User: The target is a Roadblock/LC7 domain-containing protein from Myxococcia.

Target sequence: MTMPRRFVPQRDFPRTGFTAALRRLVEDVPGLQAVAFCDEEGEVVDYHSYLDPYETKVAGAVLGLLLATVQREAPRLASGGVRELVVLTDQHVLFVRRSVGDYFLAGVMEAGGALGKLLAALDATEAHLLTEAGL

Starting binder: MDVEKIKEIFKKLAAKYGSVEDVIVEKDEYFTDIYAKIDGKNKLVPPIPNDYDEDEVEQLLELILSLRSGNYIEVFIVTDNGDVYFAFIPV

Folding the sequences together gives this model.
Amino acid sequence: MTMPRRFVPQRDFPRTGFTAALRRLVEDVPGLQAVAFCDEEGEVVDYHSYLDPYETKVAGAVLGLLLATVQREAPRLASGGVRELVVLTDQHVLFVRRSVGDYFLAGVMEAGGALGKLLAALDATEAHLLTEAGL
Amino acid sequence: MDVEKIKEIFKKLAAKYGSVEDVIVEKDEYFTDIYAKIDGKNKLVPPIPNDYDEDEVEQLLELILSLRSGNYIEVFIVTDNGDVYFAFIPV
């Protein structure tokens, strides 16, 4: 029996100060395939991913749009903003979490991955990203 | 809610839908995950909020287990207040 090795495709731009926190999240959460940290316009600031970089960036942009759309409708139904949105399918779990300044974390997990562990880890990951950003 | 109680409830409810195997329940800070196979296929179960009582867990699991695989997208939302909302969208 061979132990699976996690292959990381070559990055399409240099690492940033954010890379370590994103890498740790992906490595520590079973089944998590990709995470992107995106600005308020949906552009990737940095990411860590076992998926193709283009696919990771498309996921980030789509999830950012989805979050913005749901947030626009949420004031009608409940007070407070939408912090996290998770979409579960039989193939993948997609997630997006709003951060400071409408930046967001977005990512892709295998179906059956450790979603509860992911959700528990997002607070610490965000805190590390904000520290790196001087906030 | 206690991991063993959630496991007991899941097994009881899931038995109506097929042969249940490989049930694992893992509690984390805010949510509890359930992993299981029904008739040899992995069953997708959204995370269960830790503050749900027995009736809430049963209601959510009954709904999840009644859904036909591939016919629904499951969505959940966490708000800034910590409220959790579940939606099940036919496809």

Model: Every structure and binding effect here is computed rather than measured.

User: The first mutant changes binder Ser69 to Gly and Ile73 to Val. The loop serine grazes target Asp90, and the strand isoleucine grazes target Val87 and Leu88. How does it rank against the starting design?

Model: Far below it in predicted binding, with no reliable placement on the target. Such light contacts don't explain the drop, and neither mutation can be blamed alone. The start remains the working design.

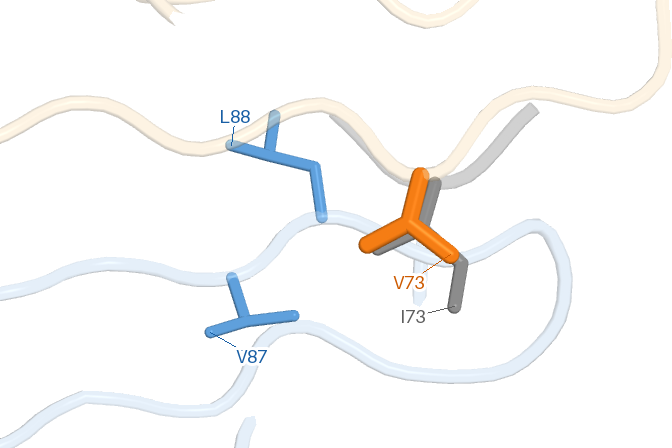
Ile73 to Val beside target Val87 and Leu88, with the old side chain gray, the new one orange and target residues blue. The close-ups each come from a single predicted structure, whose polar contacts are dashed; a bond that most other predictions lack is treated as absent in the text.

User: Binder Asp33, in the second strand, hydrogen-bonds to the backbone of target Gly116. Would Asp33 to Pro be preferred?

Model: No, the working design is predicted to bind far better. The mutant finds no dependable pose. Proline cannot make that side-chain hydrogen bond and probably distorts the strand too.

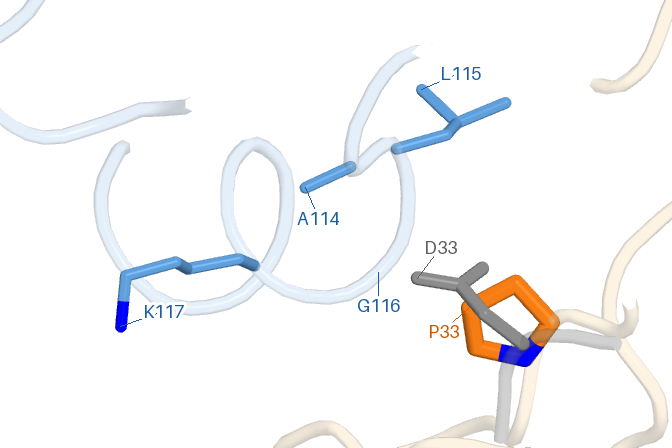
Asp33 to Pro, overlaid on the earlier design's pose, with target Ala114 through Lys117.

User: What does Tyr35 to Phe do? This binder strand residue brushes target Gly112, Gly113 and Ala114.

Model: Improvement, as predicted, so this becomes the working design. Phenylalanine brushes the same residues, leaving the gain unexplained by contacts, though shedding a hydroxyl may suit this small-residue loop.

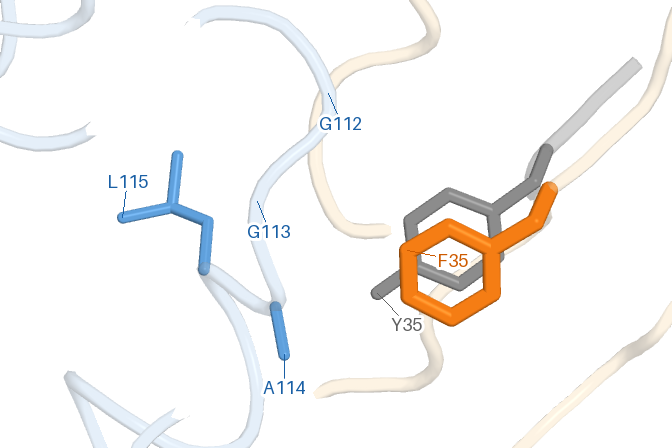
Tyr35 to Phe beside target Gly112 through Leu115.

User: Binder loop residue Asp28 rests on target Ala120, and strand residue Phe31 on target Leu119. Where does Asp28 to Tyr with Phe31 to Val rank?

Model: Below the working design in the predictions. The tyrosine lies against target Gly116, Lys117 and Ala120, while the valine meets Gly116 instead of Leu119. Losing the ring's hydrophobic contact may be the cost, but the mutations aren't separated.

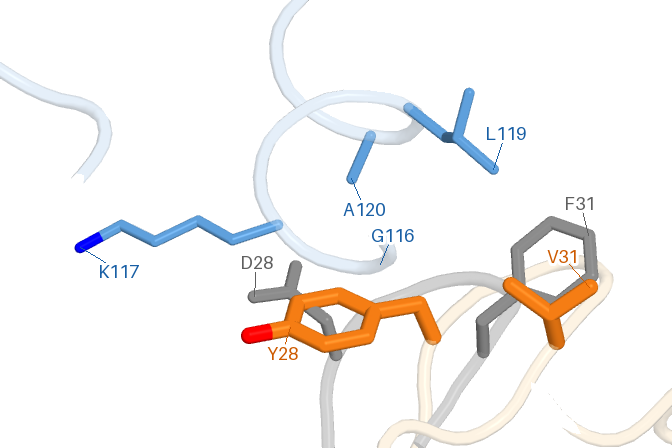
Asp28 to Tyr and Phe31 to Val with target Gly116, Lys117, Leu119 and Ala120.

User: Binder Glu74, in the third strand, pairs backbones with target Leu88 and leans against it. Is Glu74 to Trp preferable?

Model: No, its predicted binding is weaker. Tryptophan keeps both interactions but finds no new partner, so its bulk may be awkward here.

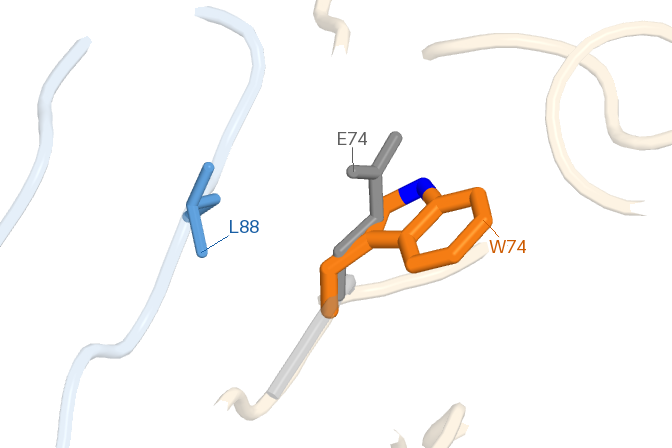
Glu74 to Trp beside target Leu88.

User: Along that strand, binder Val78 makes backbone hydrogen bonds with target Arg83 and Glu84 and sits against the latter. What follows from Val78 to Tyr?

Model: A steep predicted decline, with no trustworthy pose. Valine is compact and favors strands, whereas a large ring probably crowds the place where the backbones pair.

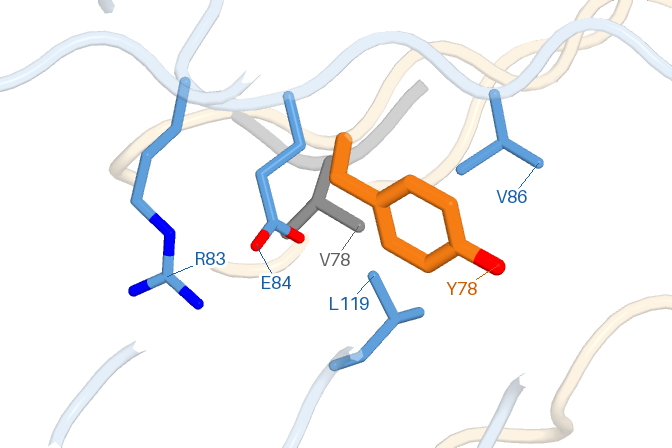
Val78 to Tyr with target Arg83, Glu84, Val86 and Leu119.

User: Binder Leu44 reaches from a loop to touch target Leu88. How does Leu44 to Val rank?

Model: About level in the predictions, so leucine stays. Valine only skims target Leu88, Thr89, Ala111 and Gly112, suggesting that close contact here is not essential.

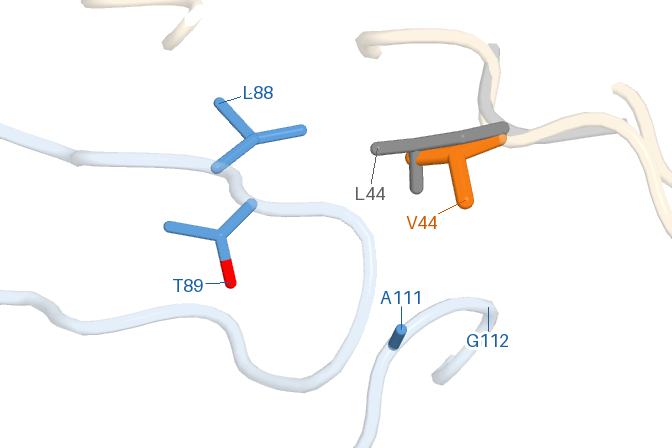
Leu44 to Val with target Leu88, Thr89, Ala111 and Gly112.

User: Binder Pro47, also in a loop, nestles against target Leu115. Would Pro47 to Asn be favored?

Model: No, it is predicted to bind much worse and cannot be placed with confidence. Asparagine likely suits a leucine neighbor poorly, and it gives up proline's stiffening of the loop.

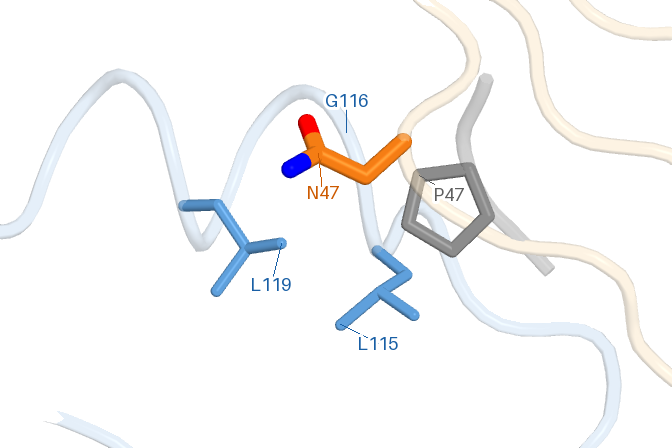
Pro47 to Asn with target Leu115, Gly116 and Leu119.

User: Binder Phe76 pairs backbones with target Val86 and lies against Val86 and Leu119. What does Phe76 to Tyr bring?

Model: Decline, and a large one in the predictions. No convincing pose emerges. The added hydroxyl probably lands among hydrophobic side chains with little room and no hydrogen-bond partner.

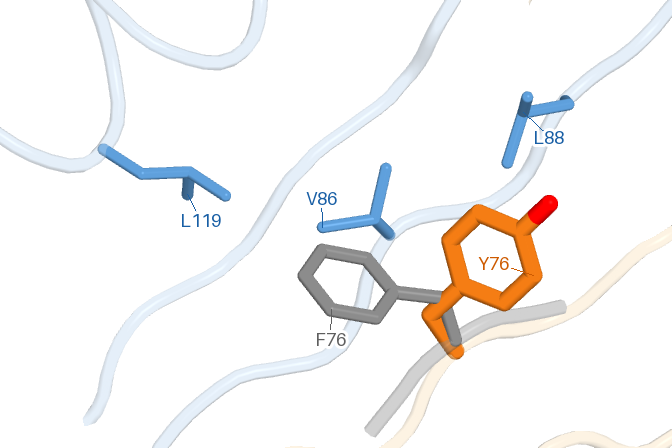
Phe76 to Tyr with target Val86, Leu88 and Leu119.

User: Back at binder Glu74, which pairs with and touches target Leu88, where does Glu74 to Gln rank?

Model: Above the working design in predicted binding, and it is carried forward. The contacts with target Leu88 persist, and binder Asp33 gains a hydrogen bond to the backbone of target Leu115. Glutamine drops the charge without tryptophan's bulk, which may suit a hydrophobic neighbor.

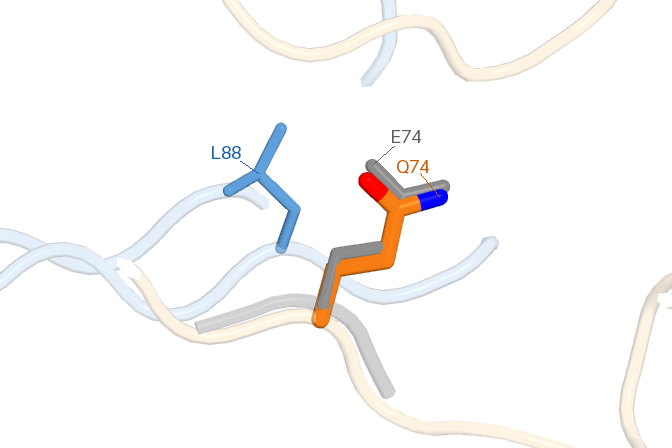
Glu74 to Gln beside target Leu88.

User: Binder Leu44 now touches target Leu88 and Thr89. Would Leu44 to Phe be preferred?

Model: No, the working design is computed to bind far better. The ring meets target Leu88, Val93 and Gly112, but other contacts go: binder Asp28 with target Gly116, binder Asp33 with target Leu115, and binder Gly70 with target Asp90. Since valine is tolerated, the larger ring probably pushes the binder out of position.

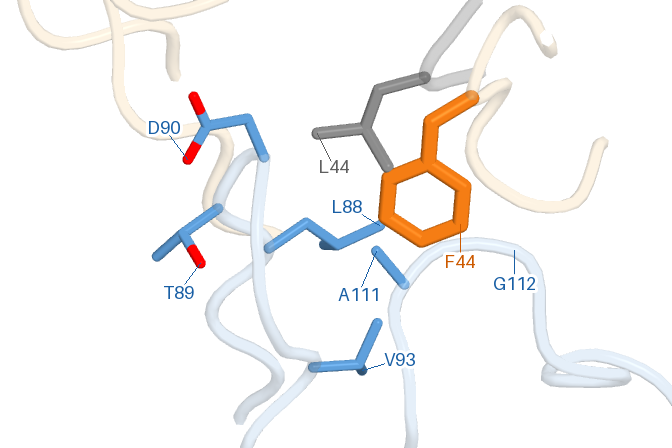
Leu44 to Phe with target Leu88, Thr89, Asp90, Val93, Ala111 and Gly112.

User: Binder Phe76, still paired with target Val86, now contacts Val86, Leu88, Leu115 and Leu119. What is the verdict on Phe76 to Met?

Model: A predicted improvement, making it the working design. Methionine keeps the pairing and side-chain contact with target Val86 but loses the leucines. Elsewhere, binder Thr79 settles on target Ala78, and binder Tyr85 on target Leu77. A flexible nonpolar chain may let the binder seat better than either aromatic ring does.

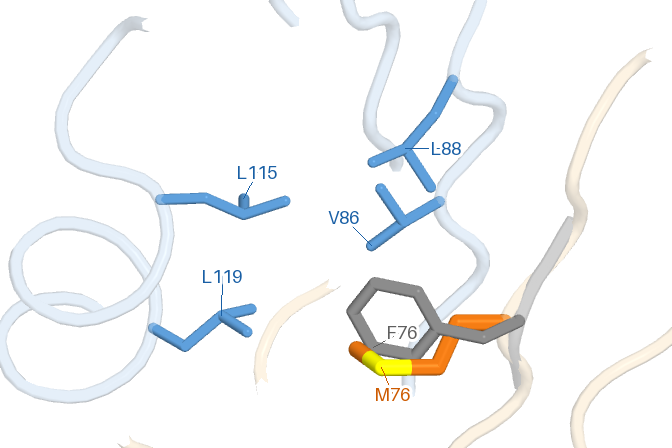
Phe76 to Met with target Val86, Leu88, Leu115 and Leu119.

User: Binder Asp28 now touches target Gly116 and Ala120 and forms a salt bridge with Lys117. How does Asp28 to Glu rank?

Model: Roughly level in the predictions, so aspartate stays. Glutamate keeps the salt bridge and lies against target Gly116 and Lys117. Binder Asp33 trades its hydrogen bond with target Leu115 for one with Lys117, and binder Met76 loses side-chain contact with target Val86. These shifts seem to balance.

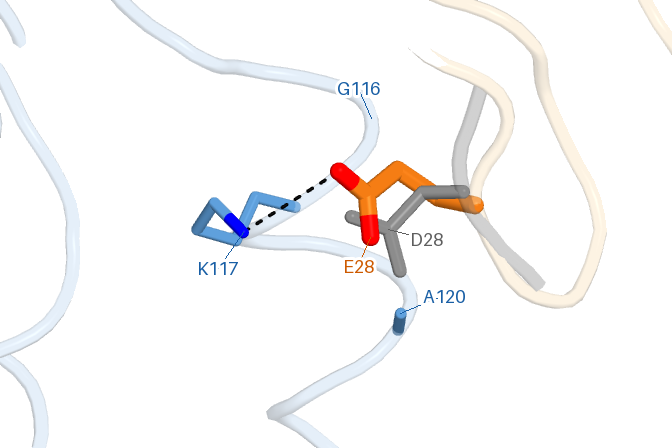
Asp28 to Glu with target Gly116, Lys117 and Ala120.

User: Binder Asp33 hydrogen-bonds to the backbone of target Leu115 and Gly116. Is Asp33 to Glu preferable?

Model: No, the working design is expected to bind better. Glutamate keeps those bonds and presses against both residues, but binder Asp28, Phe35 and Thr79 lose touch with target Ala120, Gly113 and Ala78, respectively. The longer chain probably holds the binder slightly away. With the proline result, this suggests a need for a short hydrogen-bond acceptor.

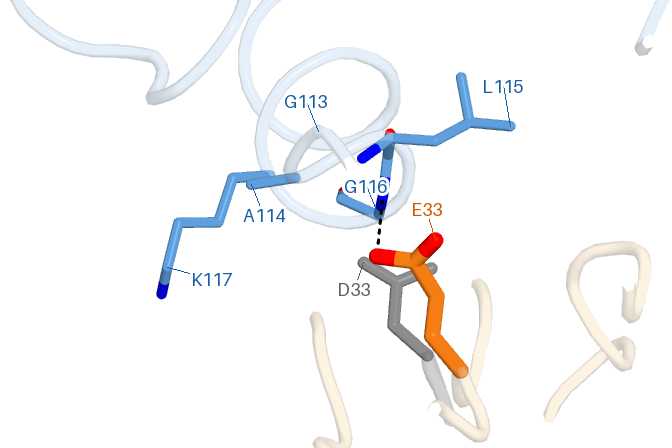
Asp33 to Glu with target Gly113 through Lys117.

User: In the binder's loops, Tyr30 grazes target Asp123 and Ser69 hydrogen-bonds to target Asp90. What comes of Tyr30 to Arg with Ser69 to Asp?

Model: Improvement, by prediction, and both enter the working design. The arginine forms a salt bridge with target Glu84 and hydrogen-bonds to the backbone of Leu119, though it nears the like charges of Arg83 and Arg97. The aspartate only brushes target Asp90, binder Gly70 loses its bond to that residue, and binder Glu29 approaches the similarly charged target Asp123. The arginine's bonds may outweigh these costs, but neither mutation is tested alone.

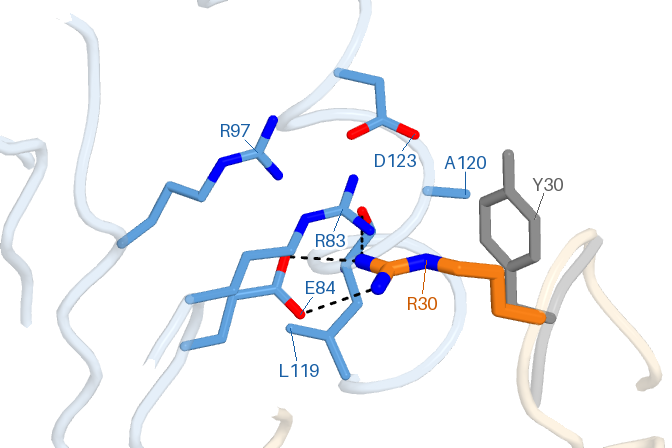
Tyr30 to Arg with target Arg83, Glu84, Arg97, Leu119, Ala120 and Asp123.

User: Binder Asp28 now rests on target Gly116. Where does Asp28 to Asn rank?

Model: About even in predicted binding, so it isn't adopted. Asparagine touches target Gly116 and Lys117. As with glutamate, binder Asp33 shifts its hydrogen bond from target Leu115 to Lys117, and binder Met76 eases off target Val86. Negative charge at binder position 28 appears dispensable.

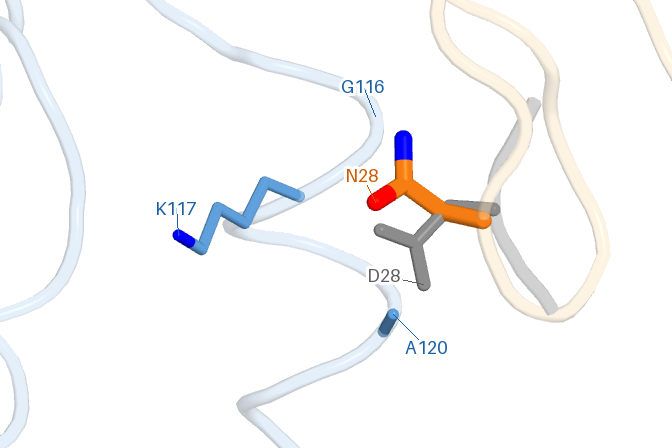
Asp28 to Asn with target Gly116, Lys117 and Ala120.

User: Binder Asp83, in the fourth strand, skims target Ser79. Would Asp83 to Asn be preferred?

Model: No, neither is predicted to bind better, and aspartate stays. Asparagine has no lasting target contact, while binder Asp28 regains target Ala120. This position probably lies too far out to matter much.

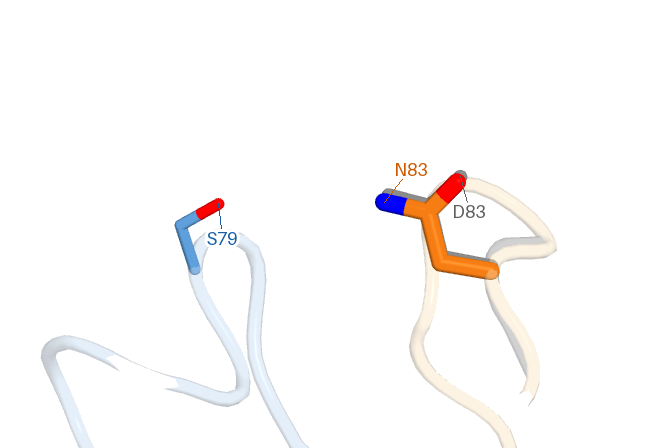
Asp83 to Asn beside target Ser79.

User: Which design is best overall, and what does this target want?

Model: The best carries Tyr30 to Arg, Tyr35 to Phe, Ser69 to Asp, Glu74 to Gln and Phe76 to Met. It is predicted to bind far better than the start, with a confidently modelled interface.

Final binder: MDVEKIKEIFKKLAAKYGSVEDVIVEKDERFTDIFAKIDGKNKLVPPIPNDYDEDEVEQLLELILSLRDGNYIQVMIVTDNGDVYFAFIPV

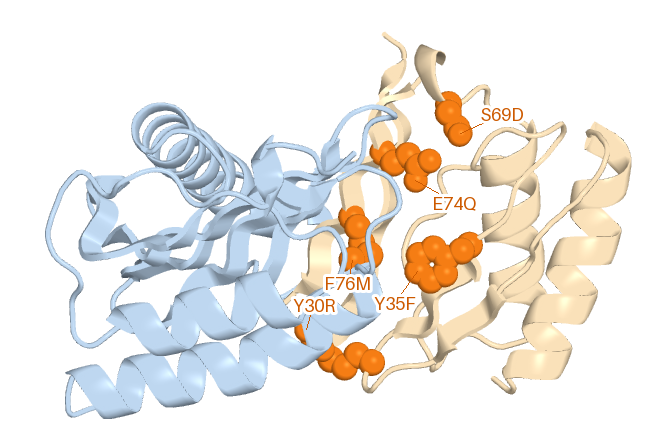
The whole final complex, with the target pale blue, the binder pale orange and side chains that differ from the start as orange spheres.

The predictions favor a binder strand that pairs backbones with target Arg83 through Leu88. Along it, they favor neutral glutamine at binder position 74, flexible nonpolar methionine at 76 and compact valine at 78. Just beyond, binder Asp80 forms a salt bridge with target Arg98, though it is never varied.

Around the target helix beginning at Leu115, they favor short binder Asp33 bonding to the backbone, Pro47 against target Leu115 and Phe35 beside target Ala114. Binder Phe31 on target Leu119 and binder Arg30 reaching target Glu84 also look useful, although their evidence comes from paired mutations. Binder position 44 accepts leucine or valine, while 28 and 83 tolerate similar polar residues.

They disfavor tryptophan at binder position 74, tyrosine at 76 or 78, phenylalanine at 44, asparagine at 47, and proline or glutamate at 33. Extra bulk is often predicted to weaken binding here, even when the new side chain touches more of the target.